Recognition of the Leptospira protein LBJ_1240 by an antibody Fv

The starting design was an antibody Fv, a pair of heavy and light variable domains, modelled against UPF0235 protein LBJ_1240 of Leptospira borgpetersenii serovar Hardjo-bovis. Every structure and effect reported here rests on computational prediction, with nothing measured.

Target sequence: MKFTVRVKPNSKKIFFRKEEDGSVTIAVREPALEGKANEAVIETISREMKIPKRKIRIVSGEKGKKKTIEIDP

Starting design: VH: QVQLQQSGAELMKPGASVKISCKATGYTFTKYDIEWVKQRPGHGLEWIGEISPGFGITNYNEKFKGKATFTADTSSNTAYMQLSSLTSEDSAVYYCARPWRKKNALGYYWGQGTSVTVSS VL: DIKMTQSPSSMYASLGERVTITCKASQDISSYLSWFQQKPGKSPKTLIYRASNLADGVPSRFSGSGSGQDYSLTISSLEYEDMGIYYCLQGSGYPVTFGSGTKLEIK

Here is the predicted structure of the unmutated complex.
Amino acid sequence: MKFTVRVKPNSKKIFFRKEEDGSVTIAVREPALEGKANEAVIETISREMKIPKRKIRIVSGEKGKKKTIEIDP
Amino acid sequence: QVQLQQSGAELMKPGASVKISCKATGYTFTKYDIEWVKQRPGHGLEWIGEISPGFGITNYNEKFKGKATFTADTSSNTAYMQLSSLTSEDSAVYYCARPWRKKNALGYYWGQGTSVTVSS
Amino acid sequence: DIKMTQSPSSMYASLGERVTITCKASQDISSYLSWFQQKPGKSPKTLIYRASNLADGVPSRFSGSGSGQDYSLTISSLEYEDMGIYYCLQGSGYPVTFGSGTKLEIK
């Protein structure tokens, strides 16, 4: 399963919101640099969707705010 | 390389609490989860849950909510599990474990185990 | 919870014999299965990960196979040091769950 995540870094409030177009907006406290936001995004998806982190990959957009996430079957 | 060193055996009375430590060396502590497993003879192995030390976020097996509490101290690279209101059912060997790689569903590095014995 | 049905629960085998241990999951776990060995009084040791990958330092006589719900661990030629209890575990879904174990004894 693949979907798009839009990341809001440096957020005071952490949230996970499904959008009408099927994408997800995730707000994280971490900055966009050094991969910290990527770690926080994977953690958030894992907890919100109840999926082990080992099944979650960022397949594109690792350095950007718009990321493509793949979840293994 | 990667090592998980657990605290020593505990002999406890019913109703008490115990705190088991798991000191991690050989890797960046905050980059990997620590998972906890219970082993009782005749009852097999049970996954208790996990903690993400960098985020302080926990995930418990529903069976162990209210029994186990996870914490982590990033200054000492040590994860902890506290077991409360001990009963004879809590007598077991408890392991901490770290997944090899969170992206590839690899195996685990296992601690040596901590024996907890609850007696009257 | 994903149930792991492991068989046999115990077995006797001779040195040099081929040994096969199985685990069946209650649903498709997409090869998110590991095998580990535990000797008396020792911590577990991972043998196989992702169903078929041999862990570093594990002898090549160990192999894993399977997909979907059905998985096997094979020891091609049993050696004395292989005595112990073998477990599977699944990491496809929460909570992580284990097979009940197979005690392997050498006659």
């Amino acid at each position: 399963m693949k979907f798009t995540v839009r990341v809001k870094p440096n957020s005071k409030k952490i949230f996970f919101r499904k959008e009408e177009d099927g994408s997800v907006t995730i707000a994280v406290r971490e900055p966009a640099l050094e991969g910290k936001a990527n770690e926080a995004v994977i953690e958030t998806i894992s907890r919100e969707m109840k999926i082990p982190k080992r099944k979650i990959r960022i397949v594109s957009g690792e350095k950007g705010k718009k990321k493509t996430i793949e979840i293994d079957p | 390389q990667v090592q998980l060193q657990q605290s020593g055996a505990e002999l406890m009375k019913p109703g008490a609490s115990v705190k088991i430590s798991c000191k991690a060396t050989g890797y960046t502590f905050t980059k990997y989860d620590i998972e906890w497993v219970k082993q009782r003879p005749g009852h097999g192995l049970e996954w208790i849950g996990e903690i993400s030390p960098g985020f302080g976020i926990t995930n418990y097996n529903e069976k162990f909510k209210g029994k186990a509490t996870f914490t982590a101290d990033t200054s000492s690279n040590t994860a902890y599990m506290q077991l409360s209101s001990l009963t004879s059912e809590d007598s077991a060997v408890y392991y901490c474990a770290r997944p090899w790689r969170k992206k590839n569903a690899l195996g685990y590095y296992w601690g040596q185990g901590t024996s907890v014995t609850v007696s009257s | 919870d994903i149930k792991m049905t492991q068989s046999p629960s115990s077995m006797y085998a001779s040195l040099g014999e081929r040994v096969t241990i199985t685990c069946k999951a209650s649903q498709d776990i997409s090869s998110y299965l590991s095998w580990f060995q535990q000797k008396p009084g020792k911590s577990p040791k991972t043998l196989i990960y992702r169903a078929s990958n041999l862990a570093d330092g594990v002898p090549s006589r160990f192999s894993g196979s399977g997909s979907g719900q059905d998985y096997s661990l094979t020891i091609s030629s049993l050696e004395y040091e292989d005595m112990g209890i073998y477990y599977c575990l699944q990491g496809s879904g929460y909570p992580v769950t284990f097979g009940s174990g197979t005690k392997l004894e050498i006659k």

Numbering runs sequentially along each chain, without an antibody numbering scheme. Antibody residues are marked heavy or light, and all others belong to the target.

The heavy chain lay against a helical surface of mixed charge. Heavy Lys31, Asp33, Glu35 and Glu50 formed salt bridges with target Glu39, Lys53, Arg54 and Arg47, respectively, while heavy Phe55 and Ile57 supplied packing. The light chain met the target around Lys50 to Lys55 and at its terminal Asp72 and Pro73. This design was the first lead, and each mutant was made from, and compared with, the current lead.

1. Heavy Lys103→Ser, in CDR-H3, scored below the starting design. The lysine had made no stable contact with the target, yet the mutant could not be placed with confidence. The contacts did not explain the loss.

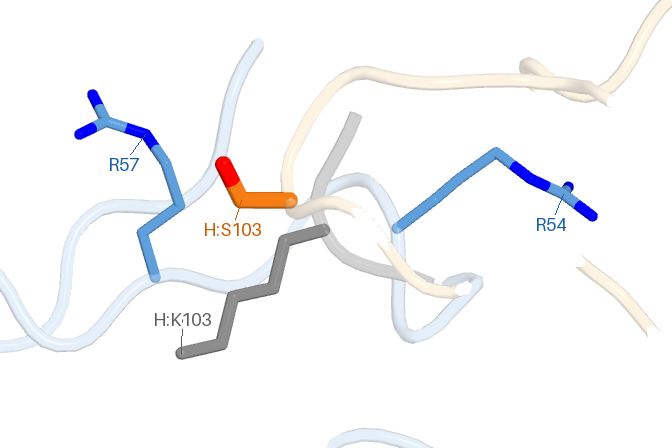
Heavy Lys103→Ser near target Arg54 and Arg57, with the old side chain in gray, the new one in orange and target residues in blue. Throughout, dashed lines are the polar contacts of just the one model drawn; some don't hold up in repeat predictions, and the text doesn't count them.

2. With heavy Ser52→Asp, in CDR-H2, the design scored below the current lead. The serine had hydrogen-bonded to target Glu43, Arg47 and Lys53, and no reliable binding arrangement emerged without it. A hydroxyl can both donate and accept hydrogen bonds, which suits mixed charges. Aspartate only accepts, and would probably have been repelled by Glu43.

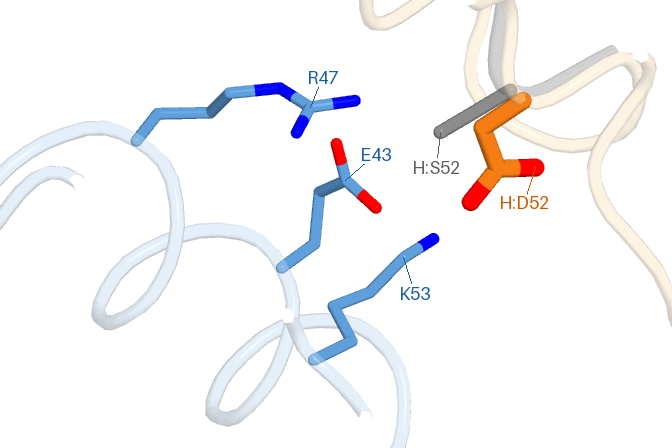
Heavy Ser52→Asp laid onto the earlier design's pose, with target Glu43, Arg47 and Lys53.

3. Heavy Asn59→Leu, also in CDR-H2, scored below the current lead. The asparagine had only grazed target Arg47, and the mutant's placement was uncertain. Leucine may have been a poor neighbor for a charged group, but so slight a contact gave little to go on.

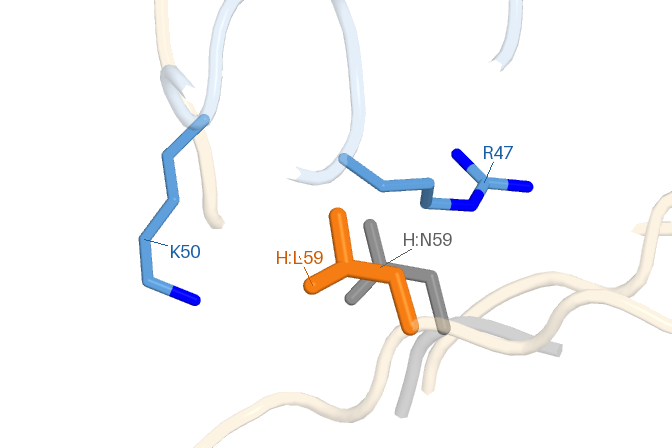
Heavy Asn59→Leu beside target Arg47 and Lys50.

4. The heavy Phe55→Glu mutant scored below the current lead. This CDR-H2 ring had rested on target Glu30 in a loop and on helical Glu39, Ala40 and Glu43. The mutant had no dependable pose, plausibly because it gave up a broad packing surface and brought a negative charge among three glutamates.

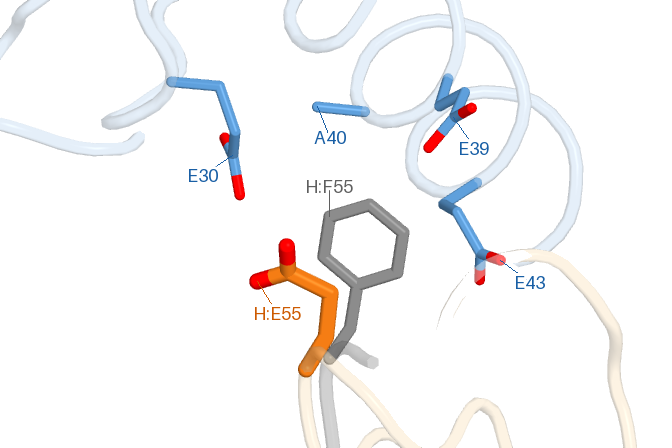
Heavy Phe55→Glu with target Glu30, Glu39, Ala40 and Glu43.

5. Heavy Asp33→Tyr, in CDR-H1, scored below the current lead. The aspartate had sat close to the like charge of target Glu43 but also formed a salt bridge with Lys53. With tyrosine, the model settled on no convincing complex. Relieving the repulsion apparently did not repay the lost bridge, or the ring was too bulky.

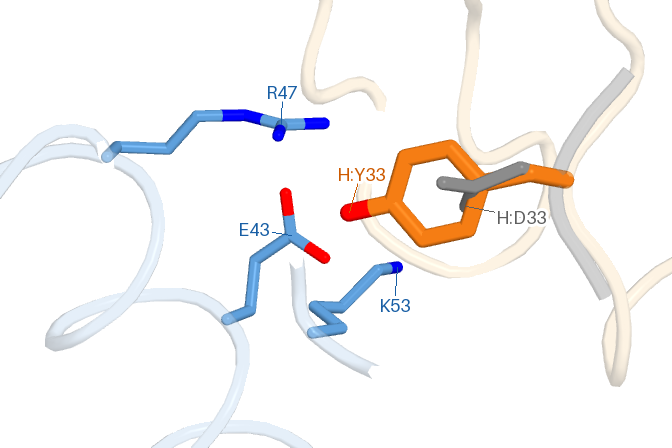
Heavy Asp33→Tyr laid onto the earlier design's pose, with target Glu43, Arg47 and Lys53.

6. In CDR-L3, light Ser92→Glu scored below the current lead. The serine had hydrogen-bonded to target Lys55 through both backbone and side chain. Glutamate offered a complementary charge, but the mutant's position on the target was left in doubt, suggesting that the short hydroxyl fitted better.

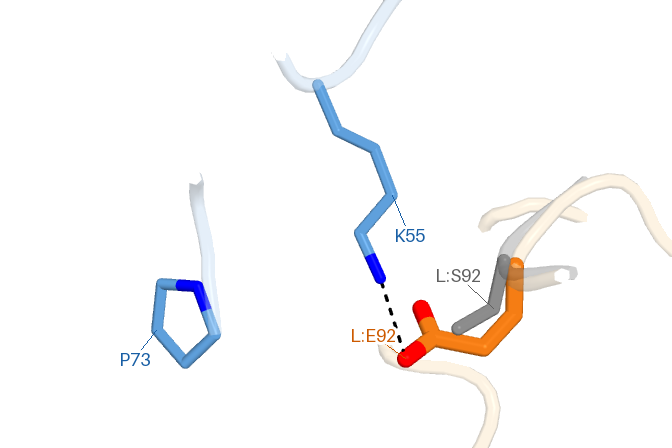
Light Ser92→Glu near target Lys55 and Pro73.

7. Light Ser30→Tyr, in CDR-L1, scored above the current lead and replaced it. The serine's hydrogen bond to the backbone of target Pro73 gave way to packing of the tyrosine on that proline. Aromatic faces pair well with proline rings, which may account for the gain. A salt bridge also appeared between heavy Lys102 and target Glu39 and could have contributed.

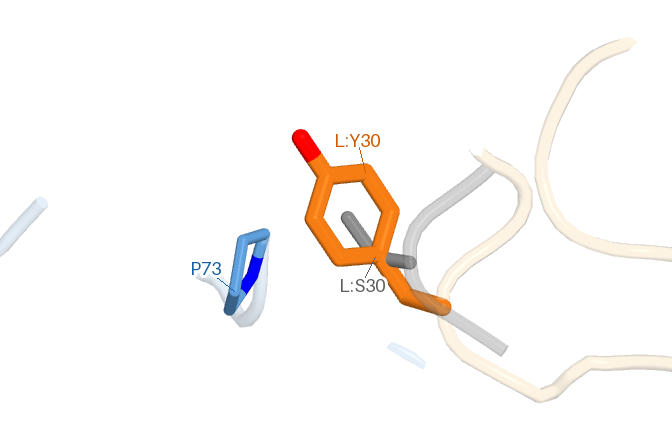
Light Ser30→Tyr with target Pro73.

8. The CDR-H2 mutation heavy Ile57→Thr scored above the current lead and was carried forward alongside light Tyr30. In that lead, the isoleucine had packed against target Arg47. Threonine, similarly branched, kept this contact and added a hydrogen bond to Glu43. Its hydroxyl probably made better use of a charged helix face than hydrocarbon alone could.

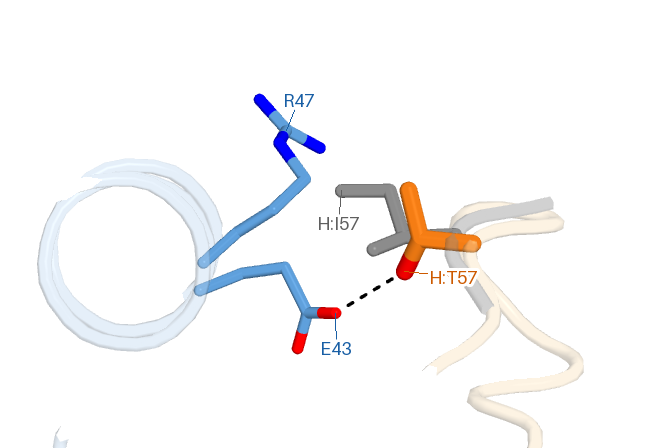
Heavy Ile57→Thr with target Glu43 and Arg47.

9. Light Tyr94→Met, in CDR-L3, scored below the current lead. The tyrosine had covered the target loop residues Lys50, Ile51 and Pro52, whereas methionine packed only on Pro52. A narrow, flexible chain seemed unable to stand in for a flat ring spanning the loop.

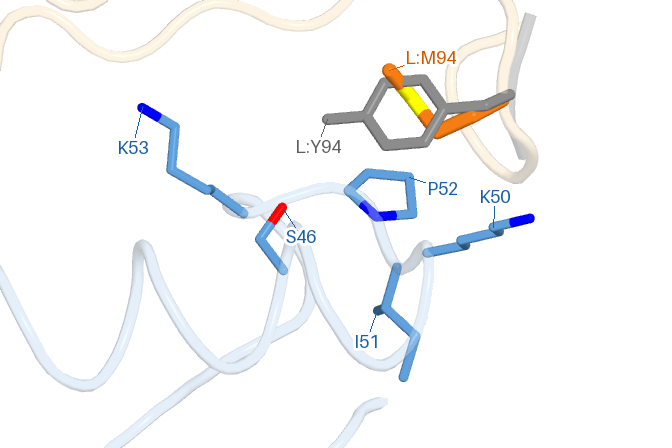
Light Tyr94→Met with target Ser46 and Lys50 through Lys53.

10. One position earlier, light Gly93→Arg scored about level with the current lead and was not kept. Glycine and arginine alike merely brushed target Pro52. The long side chain found no partner, so this position appeared to have room but little to gain from it.

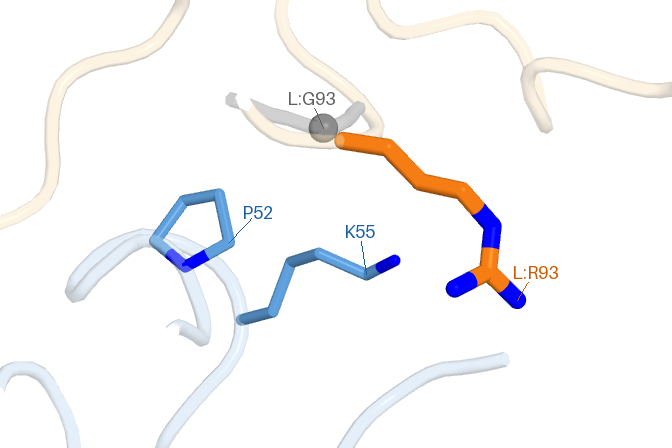
Light Gly93→Arg near target Pro52 and Lys55.

11. The light Gly91→Asp mutant, again in CDR-L3, scored below the current lead. Aspartate retained the glycine's backbone hydrogen bond to target Arg54 and added both packing and a salt bridge there. Elsewhere, however, heavy Ser52 lost its hydrogen bond to target Glu43. Making room for a side chain may have shifted the interface, at a cost greater than the local gain.

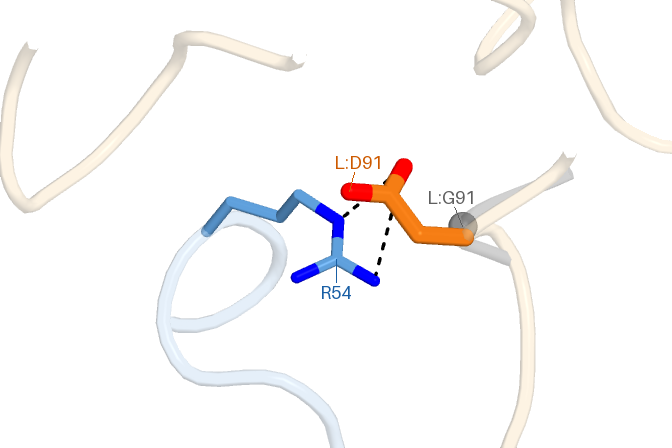
Light Gly91→Asp with target Arg54.

12. Heavy Lys103→Asn scored much the same as the current lead, which stayed in place. The CDR-H3 lysine now lightly touched target Ile42 and Arg54, and asparagine added equally marginal contacts with Lys53 and Ile56. The positive charge thus seemed dispensable in this lead. Why serine had fared worse in the starting design remained unclear.

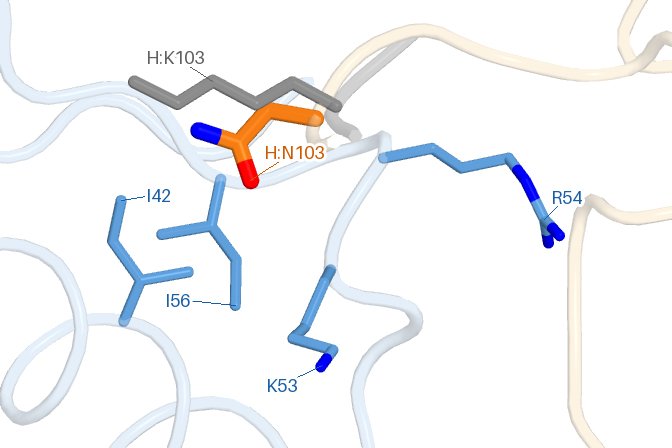
Heavy Lys103→Asn with target Ile42, Lys53, Arg54 and Ile56.

13. Light Tyr30→Leu scored below the current lead. Leucine still packed on target Pro73, and neighboring light Tyr32 even gained packing on Asp72. Since tyrosine had outscored both serine and leucine, the likely advantage at this CDR-L1 position lay in the aromatic ring rather than nonpolar contact as such.

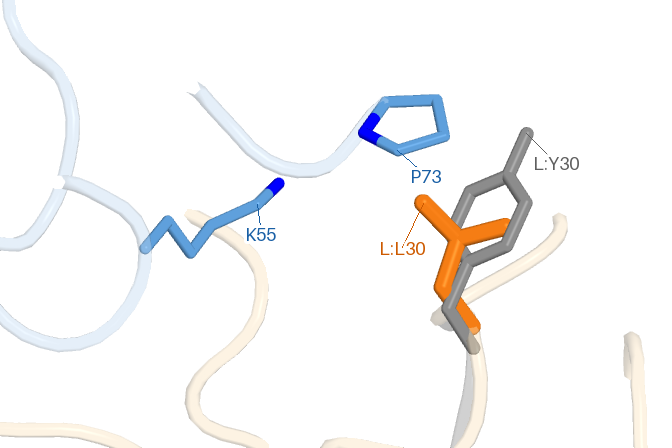
Light Tyr30→Leu near target Lys55 and Pro73.

14. Heavy Glu35→Arg, in CDR-H1, scored far below the current lead. The glutamate had formed a salt bridge with target Arg54, and after the charge reversal no credible pose was found. The mutation presumably turned attraction into repulsion at a residue held by both antibody chains.

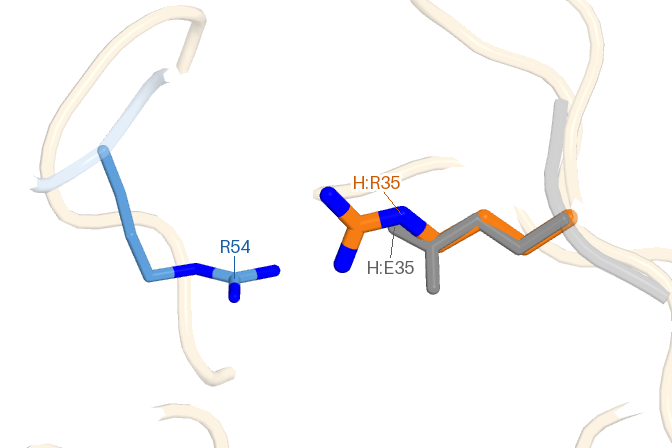
Heavy Glu35→Arg laid onto the earlier design's pose, with target Arg54.

15. Light Ser92→Glu, now made alongside light Tyr30 and heavy Thr57, scored far below the current lead. This time the glutamate could be placed: it kept the backbone hydrogen bond to target Lys55 and exchanged the side-chain hydrogen bond for a salt bridge. Those contacts did not explain so large a drop, although the cost of stripping water from a carboxylate may have played a part.

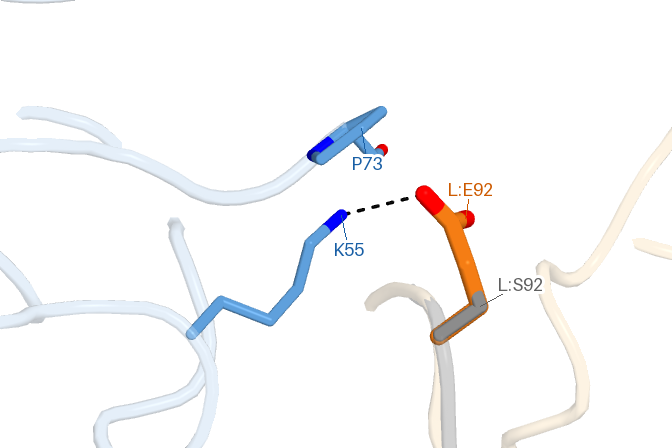
Light Ser92→Glu with target Lys55 and Pro73.

16. Light Tyr32→Trp, in CDR-L1, scored above the current lead and was adopted. Both rings packed on target Arg54 and Lys55, but the tyrosine's hydrogen bond to Asp72 was replaced by one from tryptophan to the Pro73 backbone. The larger indole probably offered a better surface for the two long, cationic side chains. Heavy Arg101 also gained a salt bridge with target Glu39, while heavy Thr57 lost its packing on Arg47, so the effect may not have been purely local.

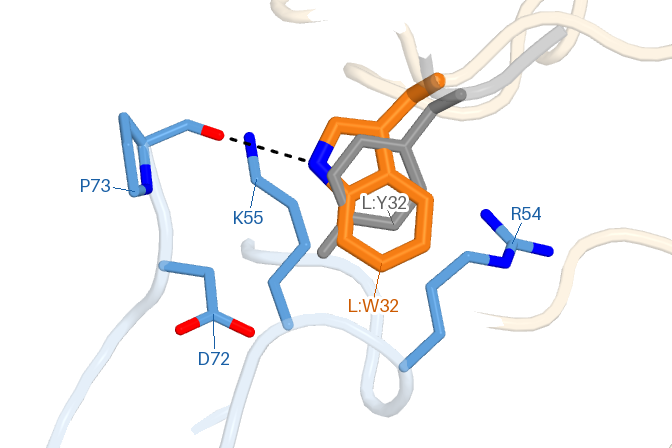
Light Tyr32→Trp with target Arg54, Lys55, Asp72 and Pro73.

The best design combined light Ser30→Tyr, heavy Ile57→Thr and light Tyr32→Trp. It scored far above the starting design, although its interface was predicted with only moderate confidence.

Final design: VH: QVQLQQSGAELMKPGASVKISCKATGYTFTKYDIEWVKQRPGHGLEWIGEISPGFGTTNYNEKFKGKATFTADTSSNTAYMQLSSLTSEDSAVYYCARPWRKKNALGYYWGQGTSVTVSS VL: DIKMTQSPSSMYASLGERVTITCKASQDIYSWLSWFQQKPGKSPKTLIYRASNLADGVPSRFSGSGSGQDYSLTISSLEYEDMGIYYCLQGSGYPVTFGSGTKLEIK

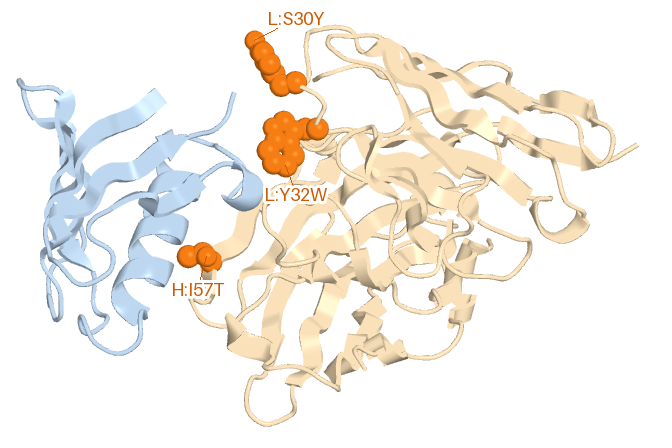
The whole final complex, with the target in pale blue, the antibody in pale orange and side chains that differ from the start as orange spheres.

For this target, the predictions favored acidic partners for the basic helical residues: heavy Glu35 for Arg54 and heavy Asp33 for Lys53, with heavy Glu50 pairing with Arg47 but never varied. They favored small hydroxyl side chains at heavy 52 and 57, beside target Glu43, and at light 92, beside Lys55. Aromatic rings were preferred for packing: heavy Phe55 on the patch around Ala40, light Tyr94 across Lys50 to Pro52, light Tyr30 on Pro73 and light Trp32 on Arg54 and Lys55.

The predictions weighed against reversing the charge at heavy 35, exchanging the packing rings for nonaromatic side chains, placing leucine at heavy 59 or serine at heavy 103, and adding carboxylates at heavy 52 and 55 or light 91 and 92. Even where such a carboxylate formed a new salt bridge, the predicted interface was poorer than with the small, neutral residue it replaced.